The target is the DUF2442 domain-containing protein from Victivallis vadensis.

Target sequence: MKRPDWIVRKVEALEDYRLRLFFENGDCRIFDMKPYLDEFPWRPLRNRALFALAHVEGDSVGWTEDIDMAPELLFEASSPEPCEAVL

Starting nanobody, numbered sequentially along the chain: QVQLQESGGGLVQAGGSLRLSCAASGTTFSRDVAGWYRQAPGKERELVASINSRGHTNYADSVKGRFTISRDNAKNTVYLQMNSLKPEDTAVYYCAVIELSLSGDAYFAEYWGQGTQVTVSS

Structure prediction before any mutation:
Amino acid sequence: MKRPDWIVRKVEALEDYRLRLFFENGDCRIFDMKPYLDEFPWRPLRNRALFALAHVEGDSVGWTEDIDMAPELLFEASSPEPCEAVL
Amino acid sequence: QVQLQESGGGLVQAGGSLRLSCAASGTTFSRDVAGWYRQAPGKERELVASINSRGHTNYADSVKGRFTISRDNAKNTVYLQMNSLKPEDTAVYYCAVIELSLSGDAYFAEYWGQGTQVTVSS
Repeated sequence: MKRPDWIVRKVEALEDYRLRLFFENGDCRIFDMKPYLDEFPWRPLRNRALFALAHVEGDSVGWTEDIDMAPELLFEASSPEPCEAVL
Repeated sequence: QVQLQESGGGLVQAGGSLRLSCAASGTTFSRDVAGWYRQAPGKERELVASINSRGHTNYADSVKGRFTISRDNAKNTVYLQMNSLKPEDTAVYYCAVIELSLSGDAYFAEYWGQGTQVTVSS
């Protein structure tokens, strides 16, 4: 059975409320959190110390035990980027 | 009322170590997010490290591999172990606790300690 494209394997919190996402299928994507910072339950992520705690939880991203995001949303609303480091 | 008390700052030679403590009262600490910030003279306050209620951590790039944040929920205390200290680590270090509420529209409250001076001499 084919695995879904939206399985998250690594996440990095970036400046300006962005996430760099590394998916199991090899995709690297940038997700902009700002449109969600006025929505339940993500409003507390406006706090930078809290946002910076982004980590892989199961197949997706979590910040606290009570705040996470569906991996389908992360995949669908993100933009592709090259996986290479930029100097 | 939520109150935070930092301790453990001081003067240390480069290459040395210090352990900062931040004792919290007036909150159910075990579910809070905690962090350490620092501010050197003439600079903006920067996030050094944070830790959530489940023990996930984050570190500023400048301190990764040298500093370790930890928490002891039975003592309502968060710690910062600082190893291999450098003169550029000289700053006032502030503890912060972030109390979350998901009732209603979800919000947070942020509480700050008074700060403790860390001075690293070369």

All structures here, and every gain, loss or tie, come from computation rather than measurement.

## Candidate 1

F108P ranks worse than the parent, the starting design. In CDR3, F108 lies against target P44 and N47, and proline reaches only P44. Binder Y107 picks up target R46, but contacts with target F40, E65 and D66 are lost elsewhere. Proline's short, rigid ring probably both removes packing and reshapes the loop.

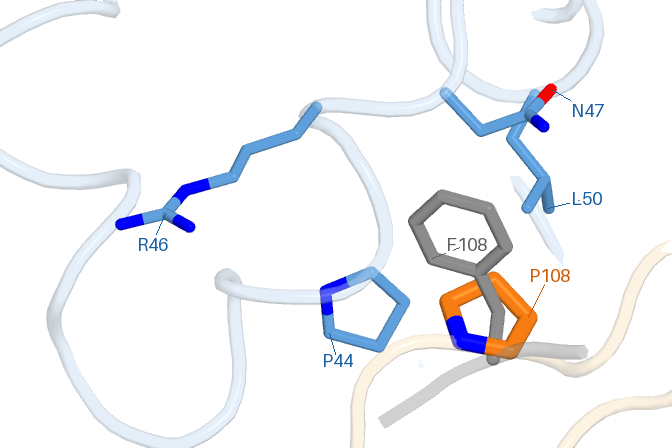
F108P beside target P44, R46, N47 and L50, with the old side chain gray, the new one orange and target residues blue. Each close-up shows one of several predicted models, with close polar atoms joined by dashes; the text counts only contacts that most of the models share.

## Candidate 2

With L100E, the design ranks worse. The CDR3 leucine packs against target P44, L50 and T64. Glutamate leaves that largely nonpolar patch and sits by target D66, so lost packing and repulsion between like charges are the likely costs.

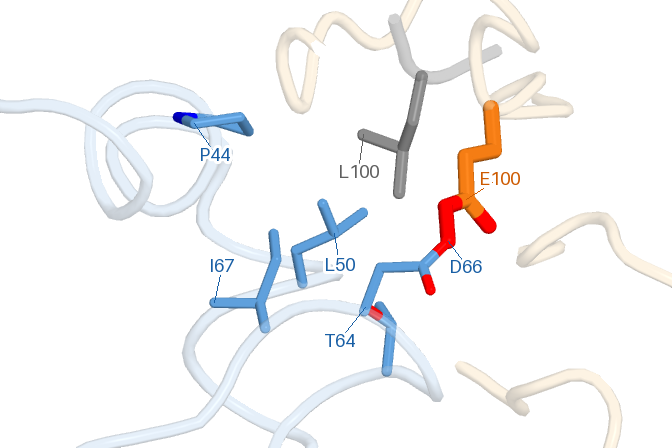
L100E with target P44, L50, T64, D66 and I67.

## Candidate 3

N52V+R54W+L102Y+A106Y ranks far worse. In the parent, CDR2 residues N52 and R54 meet the target's W63 backbone and E65, while CDR3 residues L102 and A106 cover target D66, F40, P41 and P44. Three bulky aromatics may crowd these sites, but no reliable binding arrangement emerges to show which edit matters.

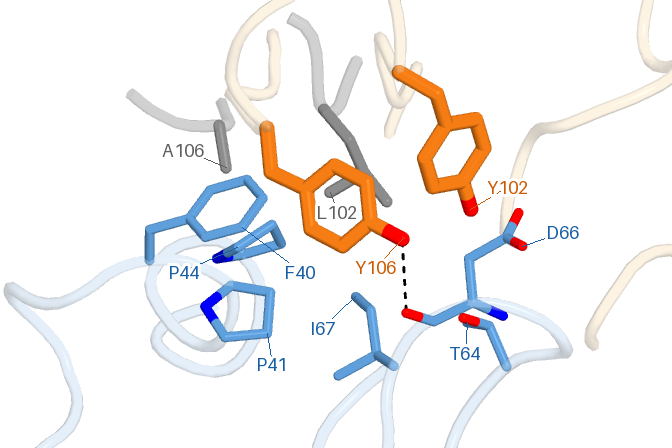
A106Y and L102Y with target F40, P41, P44, T64, D66 and I67.

## Candidate 4

R54G+N58L+D105N+F108G also ranks far worse, and its placement on the target is uncertain. The glycines remove side chains that rested on target E65, P44 and N47, and may loosen both loops. The other edits alter a contact with target A52 and a glancing approach to F40 and R43, so the cause cannot be isolated.

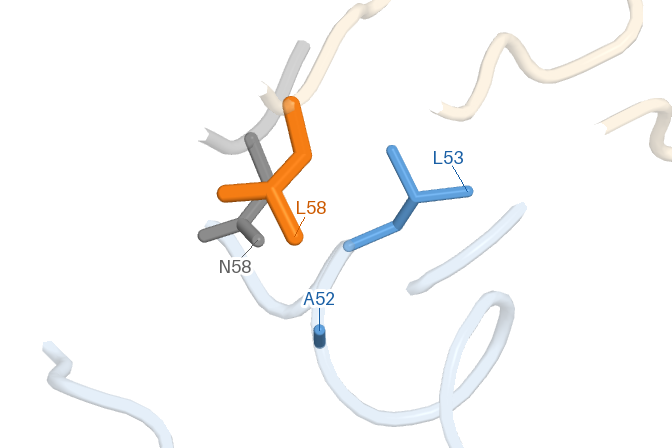
N58L near target A52 and L53.

## Candidate 5

N52G ranks better and becomes the parent. The CDR2 asparagine hydrogen-bonds to the backbone of target W63, whereas glycine only grazes target L53. Binder I98, in CDR3, gains packing on target N47. Removing the side chain may let the nanobody settle more comfortably, outweighing the lost bond.

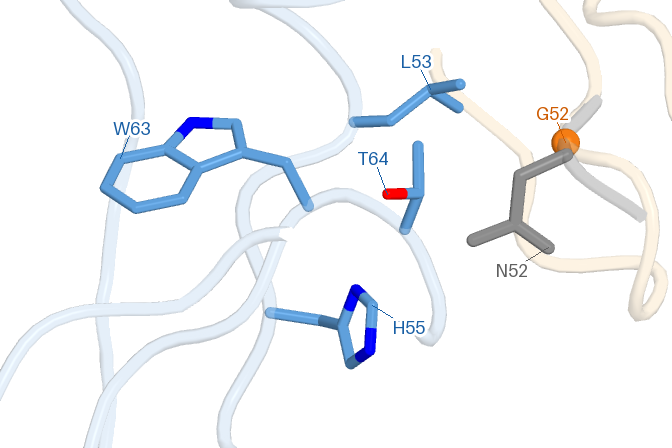
N52G among target L53, H55, W63 and T64.

## Candidate 6

S50Q ranks far worse. Like the CDR2 serine, glutamine packs on the helical target residues A49 and L53 and hydrogen-bonds to the A49 backbone. Around it, however, binder L47, N58 and I98 lose target A49, A52 and N47, respectively. The longer side chain appears to prop the surfaces apart.

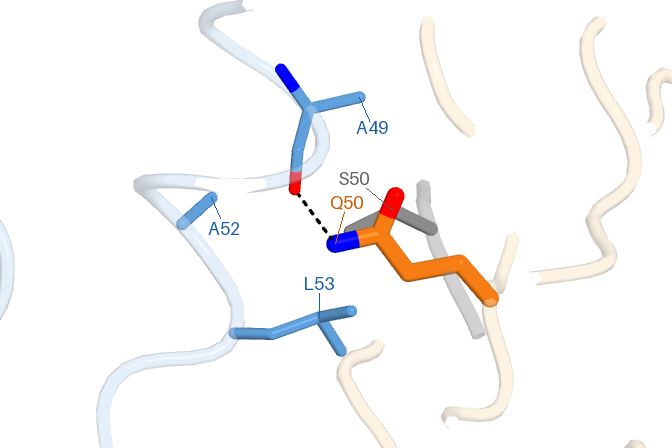
S50Q against target A49, A52 and L53.

## Candidate 7

V33I+G52S+R54K+F108Y ranks about level with the parent, which is kept. In CDR1, isoleucine retains target L50 and trades L53 for T64, which binder L100 loses. Serine barely reaches the target, lysine gives up arginine's salt bridge to target E57, and tyrosine preserves packing on target P44 and N47. These conservative edits may be individually neutral or may offset one another.

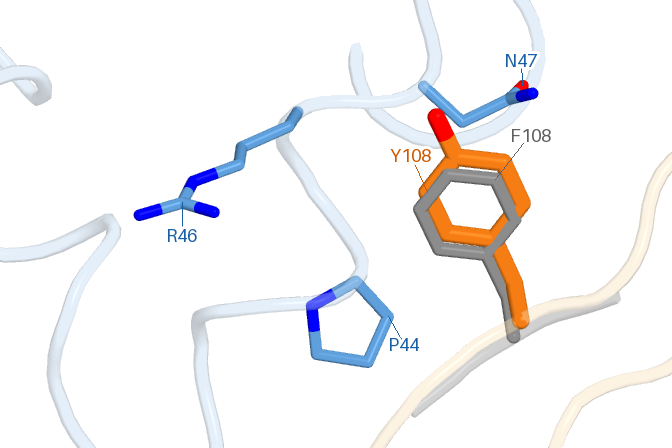
F108Y beside target P44, R46 and N47.

## Candidate 8

S50Y+T57N+G104S+F108M ranks far worse, with no dependable model of the complex. Binder T57 and G104 only skim target L53 and F40, while methionine replaces the ring on target P44 and N47. Given the glutamine result, crowding by tyrosine at binder position 50 is a plausible but unisolated cause.

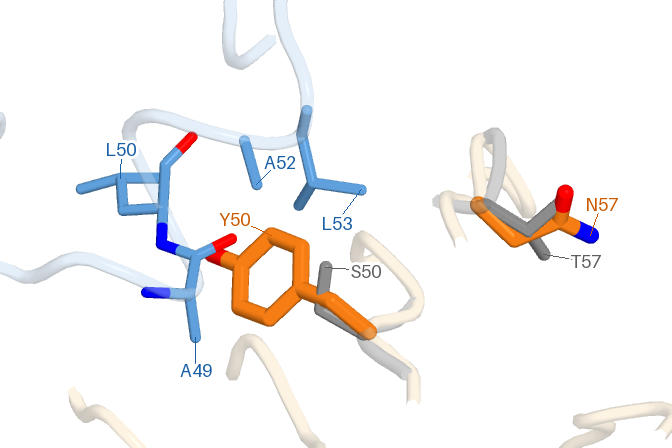
S50Y and T57N laid onto the parent's pose, with target A49, L50, A52 and L53.

## Candidate 9

L102M ranks better and is carried forward. In this parent, the CDR3 leucine packs on target D66 and I67. Methionine keeps both and adds target F40 and P41, although binder A106 loses P41. An unbranched, flexible hydrophobic chain seems well suited to reaching between these two target loops.

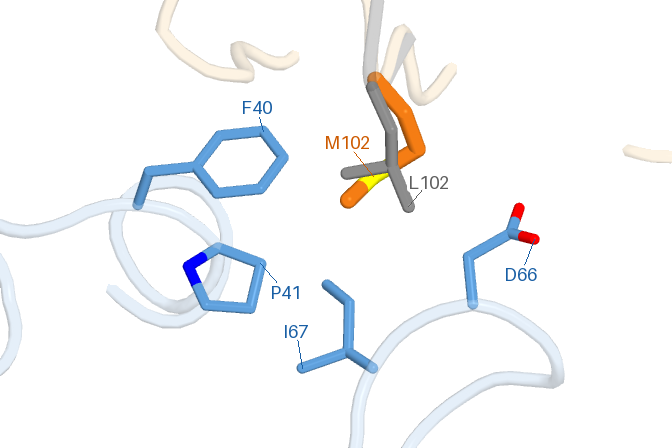
L102M with target F40, P41, D66 and I67.

## Candidate 10

The combination R54L+G104R+D105A+F108L ranks far worse. L54 cannot form the salt bridge to target E57, A105 loses the backbone hydrogen bond to target R43, and L108 no longer reaches target R46. R104 just brushes target F40, offering little in return, and binder L100 loses target T64. Any of these losses could contribute.

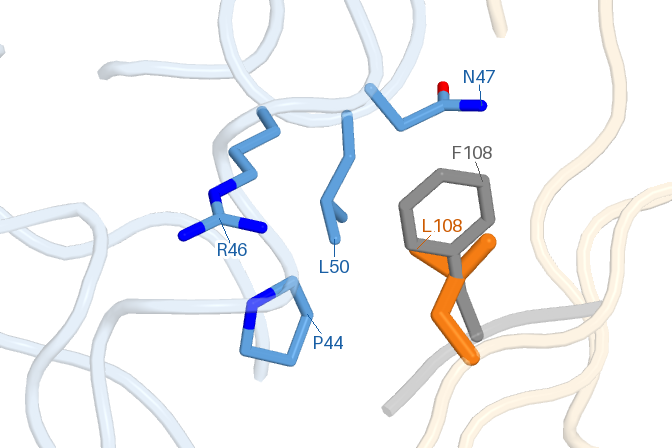
F108L with target P44, R46, N47 and L50.

## Candidate 11

G52K ranks far worse. Glycine sits just off target L53, and with lysine there the nanobody has no well-defined placement. Although the acidic target residues E57 and E65 are nearby, the site probably lacks room for a long, charged side chain, consistent with the benefit of removing asparagine.

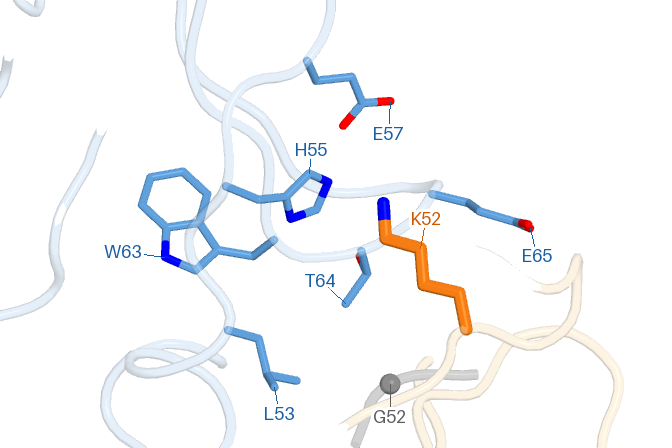
G52K amid target L53, H55, E57, W63, T64 and E65.

## Candidate 12

A106S ranks worse. Serine keeps alanine's contacts with target F40 and P44, but binder M102 loses target F40 and P41, and binder V33 loses target L50. A hydroxyl may be poorly accommodated against this nonpolar surface, disturbing the packing beyond it.

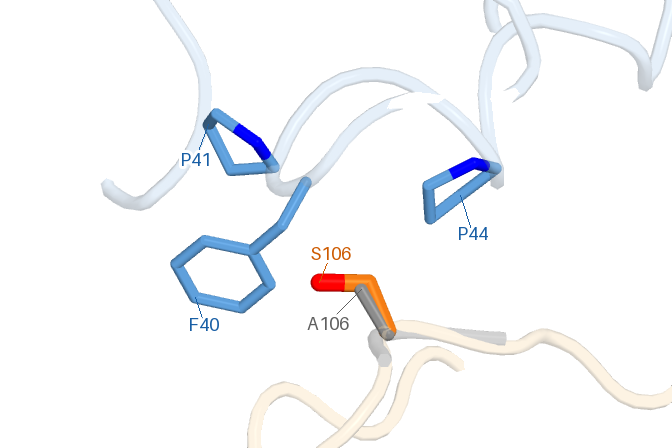
A106S against target F40, P41 and P44.

## Candidate 13

S50V+I98F+D105S+Y107M ranks worse as well. Valine keeps the packing on target A49 and L53 without serine's hydrogen bond, and F98 exchanges target N47 for A49. S105 loses the backbone bond to target R43, while position 107 remains peripheral. Binder R31 gains salt bridges to target E65 and D66, evidently too little to offset the combined changes.

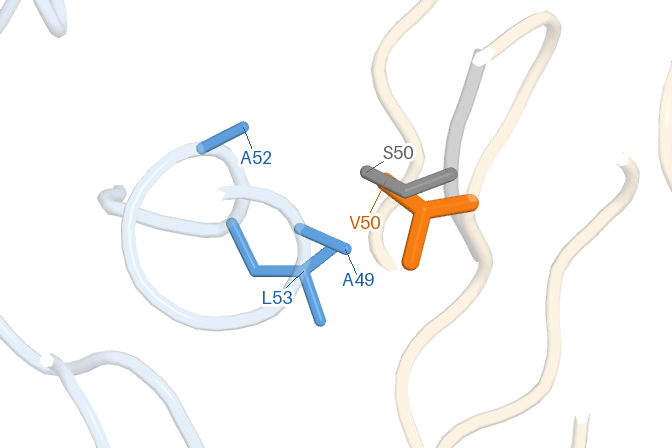
S50V with target A49, A52 and L53.

## Candidate 14

Under F108H, the design ranks worse. Phenylalanine spans target P44, R46 and N47, but histidine holds only N47, and binder D105 loses its backbone bond to target R43. A smaller, more polar ring seems to cover this patch less well.

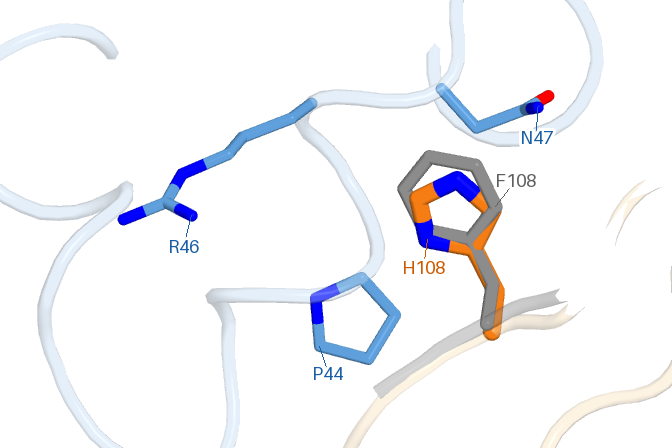
F108H beside target P44, R46 and N47.

## Candidate 15

S50I ranks about the same as the parent and is not adopted. Isoleucine packs on target A49 and L53, while serine's hydrogen bond and binder I98's contact with target N47 disappear. Since glutamine keeps that bond and fares much worse, a compact shape probably matters more here than hydrogen bonding.

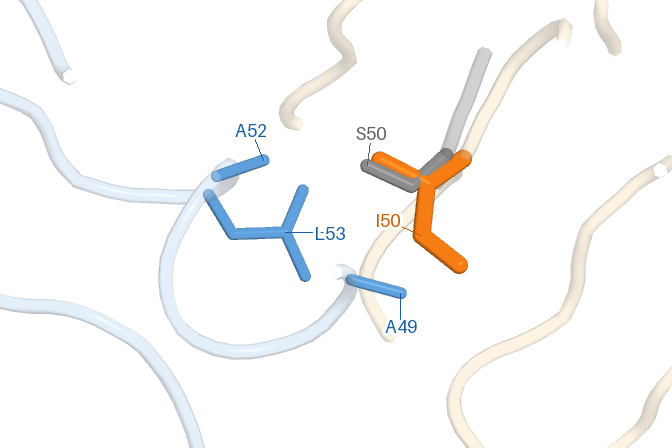
S50I against target A49, A52 and L53.

## Candidate 16

G52N+S103G+D105R+F108Y ranks far worse. N52 restores the bond to target W63, and Y108 hydrogen-bonds to target N47. G103 hardly meets the target, R105 loses the bond to target R43, and binder A106 comes away from target F40 and P44. Reversing the helpful N52G edit may contribute, as may placing arginine near target R43, but neither is isolated here.

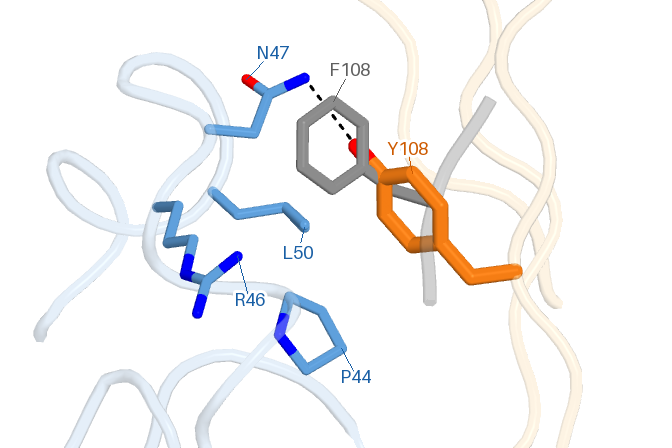
F108Y with target P44, R46, N47 and L50.

## Candidate 17

N58A+S101Y+S103G+F108Y ranks better and becomes the parent. A58 still packs on target A52 but loses asparagine's backbone hydrogen bond. Y101 and G103 make no lasting target contact, Y108 keeps target P44 and N47 but not R46, and binder M102 loses target F40 and P41. The contacts do not explain the gain, and no single edit can be credited.

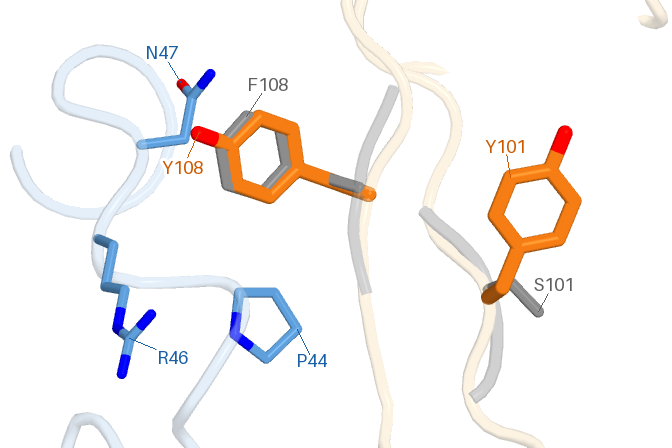
F108Y and S101Y, with target P44, R46 and N47.

## The resulting design

Candidate 17 is the best overall, carrying N52G+N58A+S101Y+L102M+S103G+F108Y. It ranks far better than the starting design, and its interface is predicted with confidence.

Final sequence: QVQLQESGGGLVQAGGSLRLSCAASGTTFSRDVAGWYRQAPGKERELVASIGSRGHTAYADSVKGRFTISRDNAKNTVYLQMNSLKPEDTAVYYCAVIELYMGGDAYYAEYWGQGTQVTVSS

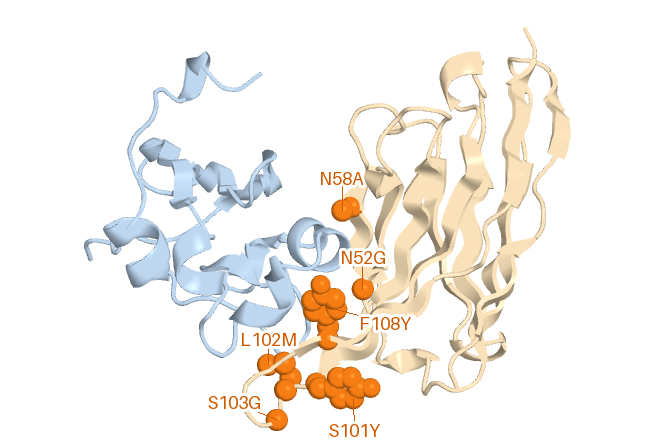
The final complex, with the target pale blue, the binder pale orange and side chains that differ from the start as orange spheres.

## What the target wants

The predictions favor a close fit against the target's helical A49, L50, A52 and L53, supplied by binder V33, framework L47, S50, A58 and I98. Binder position 50 suits a compact residue, serine or isoleucine, and position 52 does best as glycine. Long side chains are best avoided at both.

In CDR3, the models favor nonpolar packing: leucine at 100 against target P44, T64 and I67, methionine at 102 against target D66 and I67, and alanine at 106 against target F40, P41 and P44. Binder position 108 suits phenylalanine or tyrosine over target P44 and N47. Glutamate at 100, serine at 106, and proline or histidine at 108 each rank worse on their own.

The final model also retains hydrogen bonds from binder H56, D105 and E110 to target H55, R43 and N47, respectively, and binder R54 rests on target E65, though none of these binder residues is edited alone. Binder R31's salt bridges appear dispensable, being absent from the final interface. Overall, the predictions favor shape fit and nonpolar coverage over added polar bonds.